Designing a nanobody against a Euryhalocaulis DUF1311 protein

The surface this nanobody covers on the DUF1311 domain-containing protein from Euryhalocaulis is mostly helical. Methionines, a proline, a valine and aromatic rings form a greasy patch, with acidic side chains alongside. None of the binders here has been made or assayed, so all structures and effects on binding are predictions.

Target sequence: MIEILALVLLIGGESQSGYDTLKTPSGADRTALADCLSAAREEGDAWQSCAGVVSDPCMDKPEGYTTVGMVACQARETALWDGYLNAWYRDARAALPGKTADDLRDVQRYWIEYRDAKCALPYAVFEGGTMAQPVAAGCMLEETASRALDLAGIVEMAGGDVEF

Starting nanobody: QVQLVESGGGLVQVGGSLRLSCVVSGSTRAILSMGWYRQAPGKRREMVADILPDGSAEYAGSVKGRFTISRDNAKKTSYLQMNNVKPEDTGVYYCRLIARSTYWGQGTQVTVSS

Predicted complex (target, then binder):
């Protein structure tokens, strides 16, 4: 009885997925993106050029070569952009008059519907081929990064500061 | 910018073999897929083969068992080995790259003669 429980705990400990680890951004990843954005701002470069700064090196590693790995690597960076998106959305709403803040909420709902519809298209285009997943994940990364930066622009137009 | 250059096309006898190459030059985002498509006169362009960075590949049913796609990640190159070619394999063969965007080569002619 006791030995069976110990064996179950050991097997349970081994069920942790490499996918879950690979898709989770580290503190170093957060710093790499923040540093890229800071440098782009200082040099007058397009901030969108920082999309890929985490996902591309991740996909250059053996664990990132598989379909699941490519999805995980792109999700890893998307999580960082989602963090910026949500923070800058909150900042933009706080800096805008109530009616304009409500309009921004409506725009954000439309963007979510647009993003989900657009990034589902690869599944139809590839008709169930293995390329649909990595392409859809790349769509999510690019859309999330682009929208986060649009929201940063709105914060600035409203007189706020954009922090990385 | 990104350029895809196909080579290795030409005339091949029925039942013969030919090897196509596609070299990617220029700076790209991470490459998700490399592939080969073909177009015969009067027909739409069709998928021939796709390959992922881990070497896993997919083939059109008409070429499965006869054609083999491979890639060299370090050289950013894909290869299409065409064995036991048939008259219906005649067409222009295009390299396709999927990264942040989709890129196409200019194509290379393959002509299967009897």
């Amino acid at each position: 009885m006791i030995e069976i429980l110990a064996l179950v705990l050991l097997i349970g400990g081994e069920s942790q997925s490499g996918y879950d680890t690979l898709k989770t951004p580290s503190g170093a990843d957060r710093t790499a993106l923040a540093d890229c954005l800071s440098a782009a701002r200082e040099e007058g470069d397009a901030w969108q050029s920082c999309a890929g700064v985490v996902s591309d090196p991740c996909m250059d590693k053996p664990e990132g070569y598989t379909t699941v790995g490519m999805v995980a690597c792109q999700a890893r960076e998307t999580a960082l952009w989602d963090g910026y998106l949500n923070a800058w959305y909150r900042d933009a709403r706080a800096a805008l008059p109530g009616k304009t803040a409500d309009d921004l909420r409506d725009v954000q709902r439309y963007w979510i519907e647009y993003r989900d519809a657009k990034c589902a298209l690869p599944y139809a285009v590839f008709e169930g081929g293995t390329m649909a997943q990595p392409v859809a994940a790349g769509c999510m990364l690019e859309e999330t990064a682009s929208r986060a930066l649009d929201l940063a622009g709105i914060v600035e137009m409203a007189g706020g500061d954009v922090e990385f | 910018q990104v350029q895809l250059v196909e080579s290795g096309g030409g005339l091949v006898q029925v039942g013969g073999s030919l090897r196509l190459s596609c070299v990617v030059s220029g700076s790209t985002r991470a490459i998700l897929s490399m592939g080969w498509y073909r177009q015969a006169p009067g027909k739409r362009r069709e998928m021939v083969a796709d390959i992922l960075p881990d070497g896993s590949a997919e083939y059109a049913g008409s070429v499965k068992g006869r054609f083999t796609i491979s890639r060299d990640n370090a050289k950013k190159t894909s290869y299409l080995q065409m064995n036991n070619v048939k008259p219906e394999d005649t067409g222009v063969y295009y390299c396709r790259l999927i990264a942040r965007s989709t890129y196409w080569g200019q194509g290379t002619q393959v002509t299967v003669s009897s």

Residues are numbered sequentially along each chain, not by an antibody scheme. At the start, the nanobody's CDR1 loop spans both kinds of surface, with Arg29 at the acids and Leu32 on the greasy patch. CDR2 lies against the target's Tyr65 and nearby methionines, while CDR3 reaches its Phe126 and Glu142. All mutations are in the nanobody, and each round is built on and compared with the best design so far.

Round 1. P53W+D54S changes two CDR2 neighbors: Pro53, which rests on the target's Tyr65 and Met70, and Asp54, which touches its Tyr65 and Thr66. The pair is predicted to weaken binding greatly, and the starting design stays. The variant has no reliable bound pose, so its contacts are unknown, but a rigid indole may be hard to fit where proline sat.

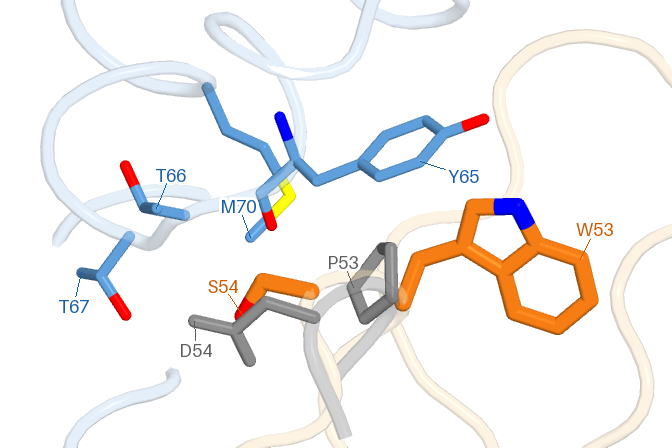
P53W+D54S laid onto the earlier design's pose, with old side chains in gray, new ones in orange and target Tyr65, Thr66 and Met70 in blue. These views use one predicted model apiece and draw its polar contacts as dashes; a bond that most other predictions lack is treated as absent in the text.

Round 2. L52K+R100D replaces CDR2's Leu52, which touches target Met131, and CDR3's Arg100, which forms a salt bridge with target Glu142. This is predicted to impair binding and is dropped. No clear pose emerges. Plausibly, lysine brings a charge onto greasy surface, while aspartate repels the glutamate that arginine attracted.

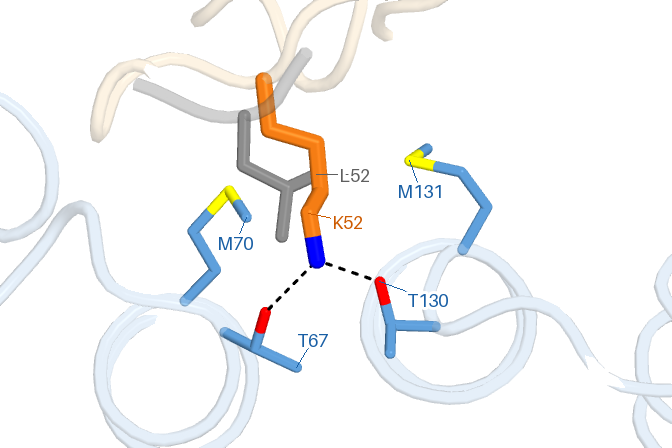
L52K beside target Met70, Thr130 and Met131.

Round 3. R96Y+R100K alters two CDR3 arginines, one grazing target Phe126 and the other paired with target Glu142. Binding is predicted to weaken, so neither mutation is kept. The nanobody cannot be placed with confidence. Lysine preserves the charge at 100, so the cost may lie in losing arginine's reach and forked tip, or in the new tyrosine.

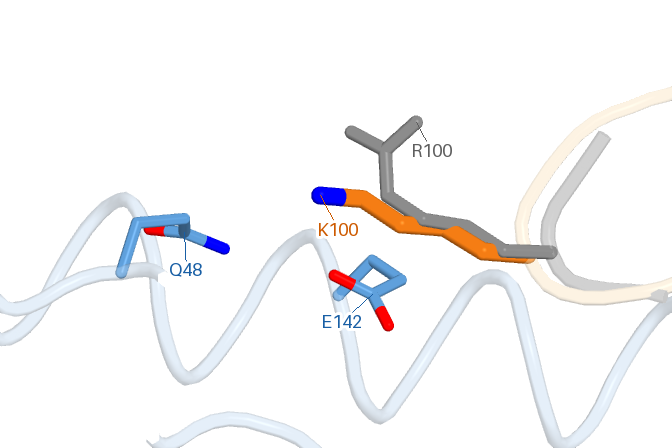
R100K with target Gln48 and Glu142.

Round 4. R29T+R96Y again replaces the arginine near target Phe126, along with CDR1's Arg29, which bridges to the target's Asp56 and Glu142 and hydrogen-bonds to its Ala51 backbone. The combination is predicted to impair binding severely and is discarded. Its pose is uncertain, but threonine is probably too short to replace those polar contacts.

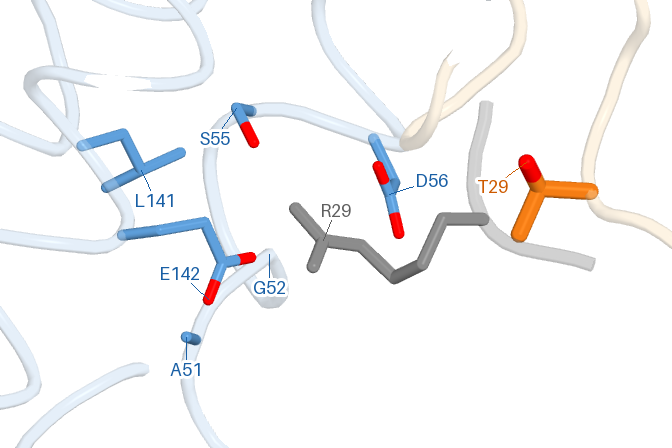
R29T among target Ala51, Asp56 and Glu142.

Round 5. L32W+L52R swaps two leucines. CDR1's Leu32 nestles among target Met59, Met70, Pro134 and Val135, and CDR2's Leu52 meets target Met131. The swap is predicted to weaken binding, and both leucines stay. No dependable contacts can be read, though tryptophan may overfill the hollow and arginine may sit poorly beside methionine.

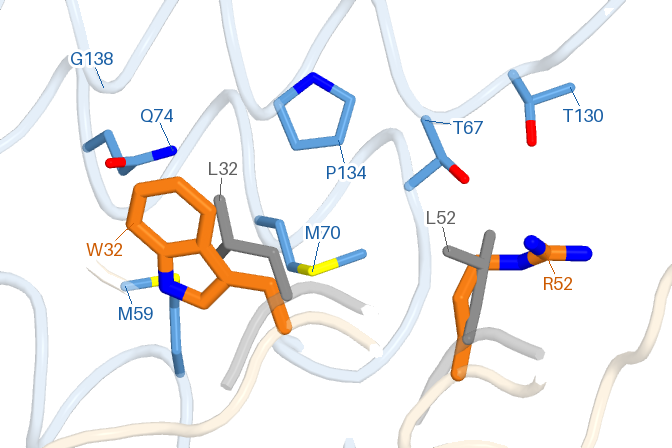
L32W+L52R with target Met59, Met70 and Pro134.

Round 6. L52G+P53A trims the CDR2 side chains that cover target Met131, Tyr65 and Met70. It is predicted to weaken binding sharply and is set aside. No convincing complex forms in the prediction. Adding glycine while removing proline probably loosens the loop and also takes away nonpolar surface.

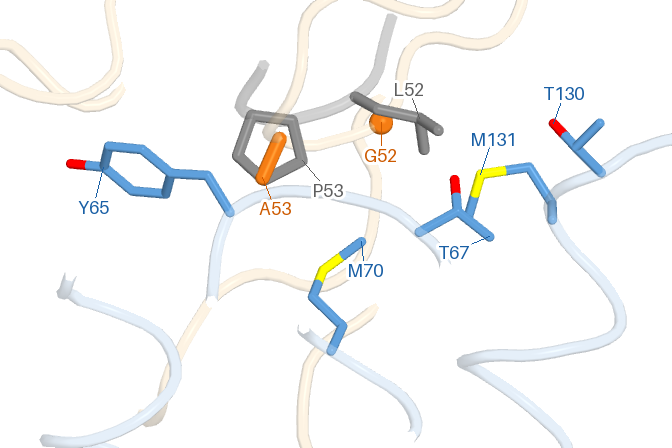
L52G+P53A facing target Tyr65, Met70 and Met131.

Round 7. T28K+L52A changes CDR1's Thr28, which has no steady target contact, and shortens the leucine lying against target Met131. A large loss of binding is predicted, so the starting design remains. The pose is unresolved. Alanine may leave CDR2 poorly supported, although this round cannot separate the two mutations.

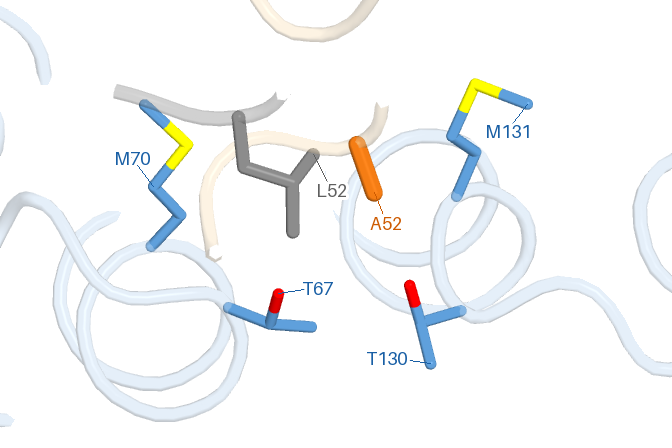
L52A near target Thr67, Met70 and Met131.

Round 8. A30S+P53L replaces the proline on target Tyr65 and Met70, together with CDR1's Ala30, which lies against target Asp56 and Met59 and hydrogen-bonds to that aspartate through its backbone. The pair is predicted to impair binding greatly and is not kept. With no trustworthy pose, one guess is that a hydroxyl disturbs alanine's close fit, and another is that branched leucine sits awkwardly in the turn.

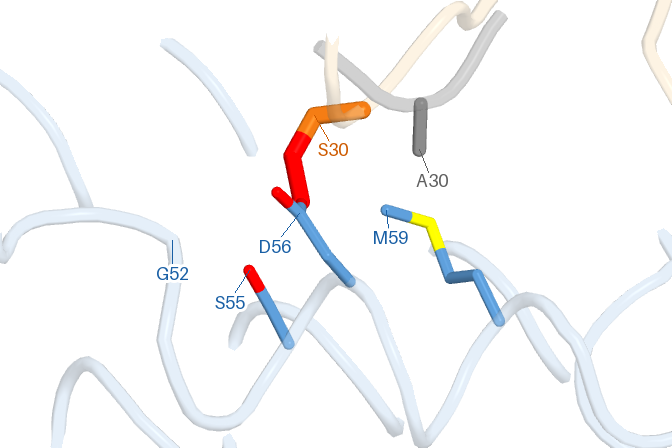
A30S next to target Ser55, Asp56 and Met59.

Round 9. L52M+P53R puts long, flexible side chains in place of the leucine on target Met131 and the proline on target Tyr65 and Met70. Predicted binding is about unchanged, and the starting design is retained. Both new residues keep the old partners. The nanobody's Arg53 also touches target Met59, hydrogen-bonds to its backbone and forms a salt bridge with target Asp60, while its Arg29 picks up target Gly52. The added contacts may only repay the cost of ordering flexible side chains.

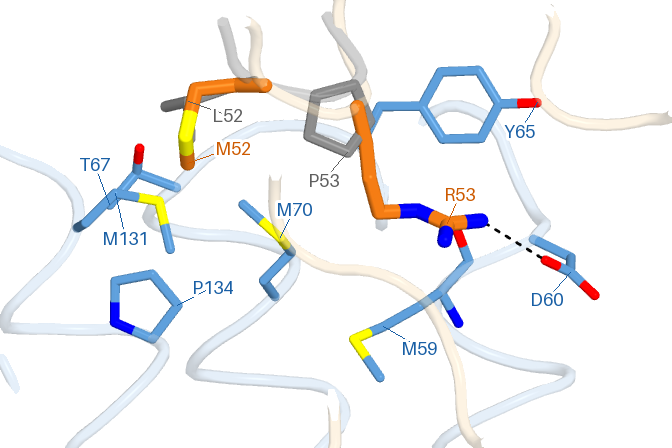
L52M+P53R with target Met59, Asp60, Tyr65, Met70 and Met131.

Round 10. L52I+P53A revisits the same CDR2 pair over target Met131, Tyr65 and Met70. It is predicted to impair binding and goes no further. The binding geometry is unclear. Alanine has neither proline's ring nor arginine's reach, and isoleucine branches closer to the backbone than leucine, so either could spoil the fit.

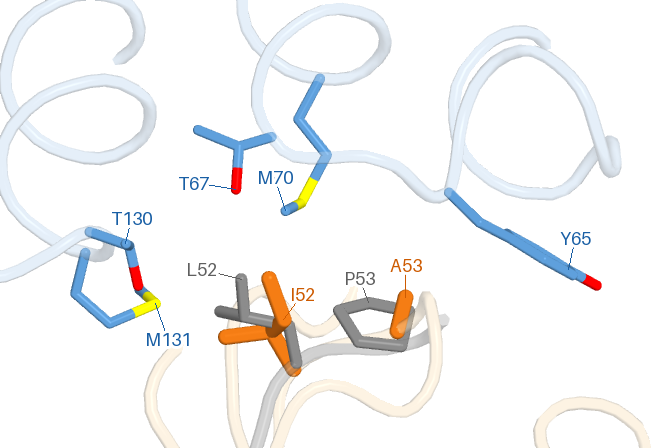
L52I+P53A beside target Tyr65, Met70 and Met131.

Round 11. T28D+A57S changes Thr28 in CDR1 and Ala57 in CDR2, neither of which touches the target consistently. Binding is predicted to weaken greatly, and the variant is dropped. It has no reliable pose, and the original contacts do not explain the loss. An added negative charge near an acidic surface is one possible cause.

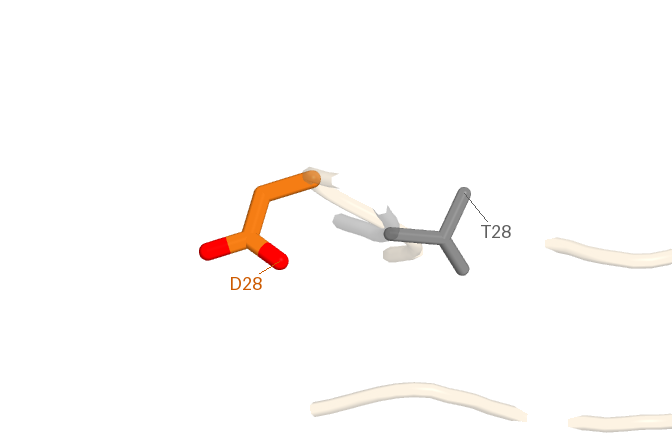
T28D, with no target residue close enough to be drawn.

Round 12. A30V+L52P replaces the alanine tucked against target Asp56 and Met59 and the leucine on target Met131. These mutations are predicted to impair binding severely, and neither is adopted. No firm placement is found. Valine may crowd the backbone hydrogen bond, and a second consecutive proline may distort CDR2.

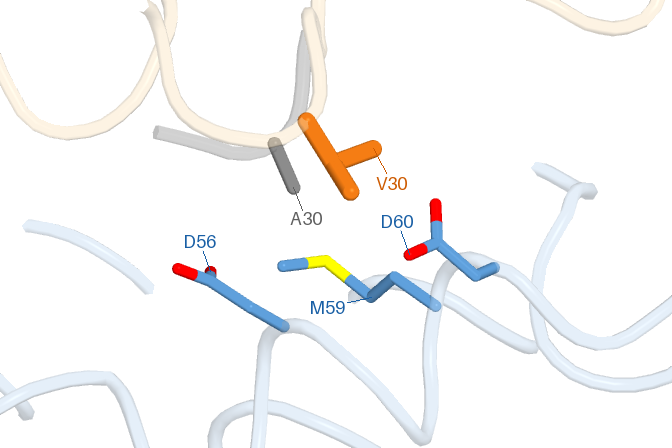
A30V against target Asp56, Met59 and Asp60.

Round 13. A30K+L52K puts lysine at those same sites, one by target Asp56 and Met59 and the other by target Met131. Much weaker binding is predicted, leaving the starting design in place. The contacts cannot be assigned. Despite the nearby acid, position 30 may lack room for lysine, and a charge at 52 would again face nonpolar surface.

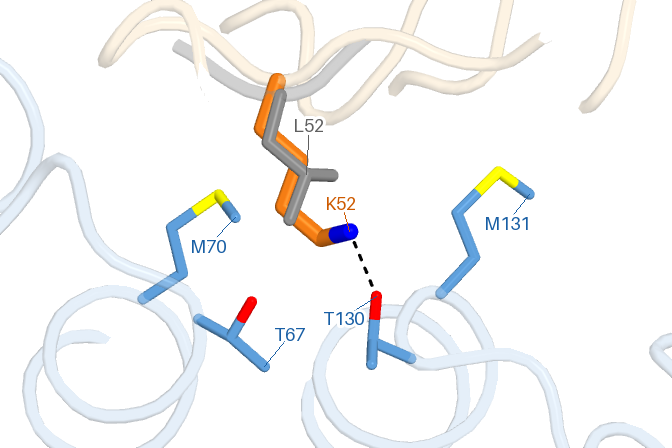
L52K near target Thr67, Met70, Thr130 and Met131.

Round 14. L32I+A57T reshapes the leucine held by target Met59, Met70, Pro134 and Val135, and enlarges the nanobody's Ala57, which has no steady partner. The pair is predicted to weaken binding sharply and is discarded. No clear pose results. The hollow may disfavor branching near the backbone, but changing position 57 could matter too, as it might in round 11.

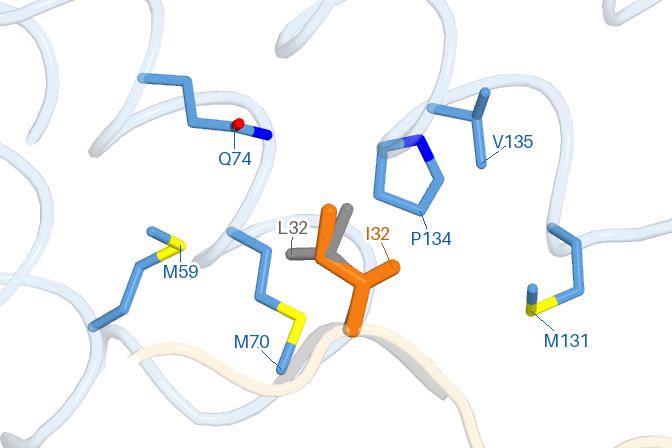
L32I among target Met59, Met70, Pro134 and Val135.

Round 15. R29H+D54N replaces the arginine that engages target Ala51, Asp56 and Glu142, and neutralizes the aspartate on target Tyr65 and Thr66. Together they are predicted to improve binding, and this becomes the best design so far. His29 lies against target Asp56 and hydrogen-bonds to it, while Asn54 keeps only target Tyr65. The nanobody's Arg100 takes over the hydrogen bond to the target's Ala51 backbone, and its Leu52 loses touch with target Met131. A compact histidine may make room for Arg100, and shedding a negative charge may suit this acidic target, but neither effect is isolated.

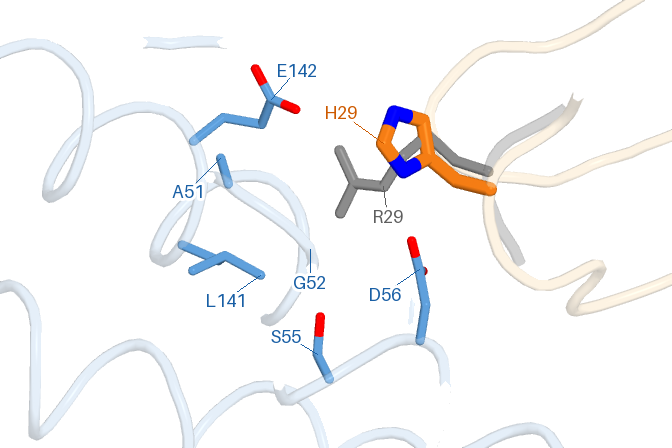
R29H with target Ala51, Asp56 and Glu142.

Round 16. T28K+L32M is added on top of R29H+D54N. The nanobody's Thr28 still lacks a steady contact, and its Leu32 now sits among target Met59, Met70, Met131 and Pro134. The pair is predicted to strengthen binding and is carried forward. Met32 keeps the same partners and Lys28 only brushes target Asp56, so the contacts alone explain little. Flexible methionine may settle better into the hollow, or lysine may add attraction to the acids. T28K also appears in round 7, which hints that L52A was the problem there, though the background differs.

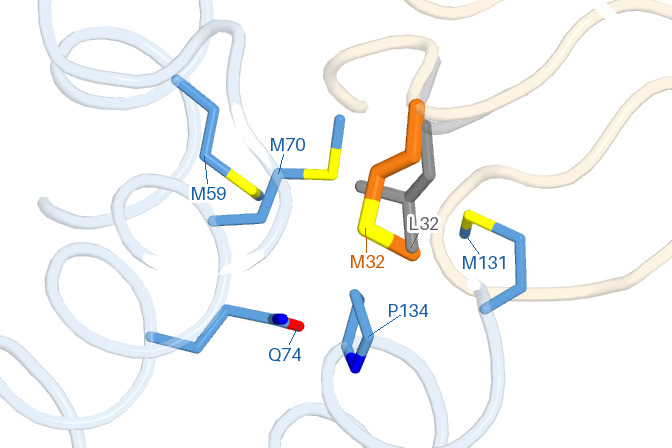
L32M among target Met59, Met70, Met131 and Pro134.

The best design overall carries T28K+R29H+L32M+D54N. It is predicted to bind far better than the starting nanobody, with moderate confidence in the modelled interface.

Final nanobody: QVQLVESGGGLVQVGGSLRLSCVVSGSKHAIMSMGWYRQAPGKRREMVADILPNGSAEYAGSVKGRFTISRDNAKKTSYLQMNNVKPEDTGVYYCRLIARSTYWGQGTQVTVSS

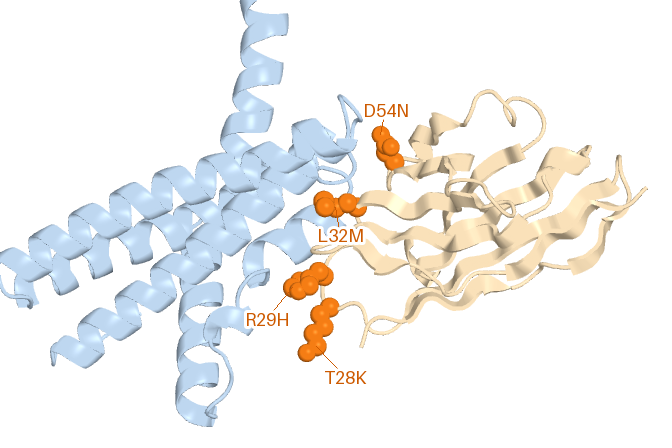
The whole final complex, with the target in pale blue, the nanobody in pale orange and side chains that differ from the start as orange spheres.

For this target, the predictions favor a close-fitting nonpolar center. The nanobody's Met32 lies among the target's methionines, its Ser33 and Ile98 cover target Met131, and Ile98 also meets target Phe126. In CDR2, Pro53 and neutral Asn54 rest on target Tyr65, and methionine at 52 with arginine at 53 is a tolerated alternative in the starting design.

At the acidic edge, the predictions favor hydrogen-bonding groups and well-placed positive charge. The nanobody's His29 and the backbone of its small Ala30 engage target Asp56, with Lys28 nearby. Its Arg100 bridges target Asp56 and Glu142 and hydrogen-bonds to target Ser55.

Because every mutation comes with a partner, the warnings are tentative. The predictions disfavor anything larger than alanine at nanobody position 30, tryptophan or isoleucine at 32, and acids at 28 or 100. In CDR2, they argue against charged, tiny or backbone-restricting residues at 52, against alanine, leucine or tryptophan at 53, and against serine or threonine at 57.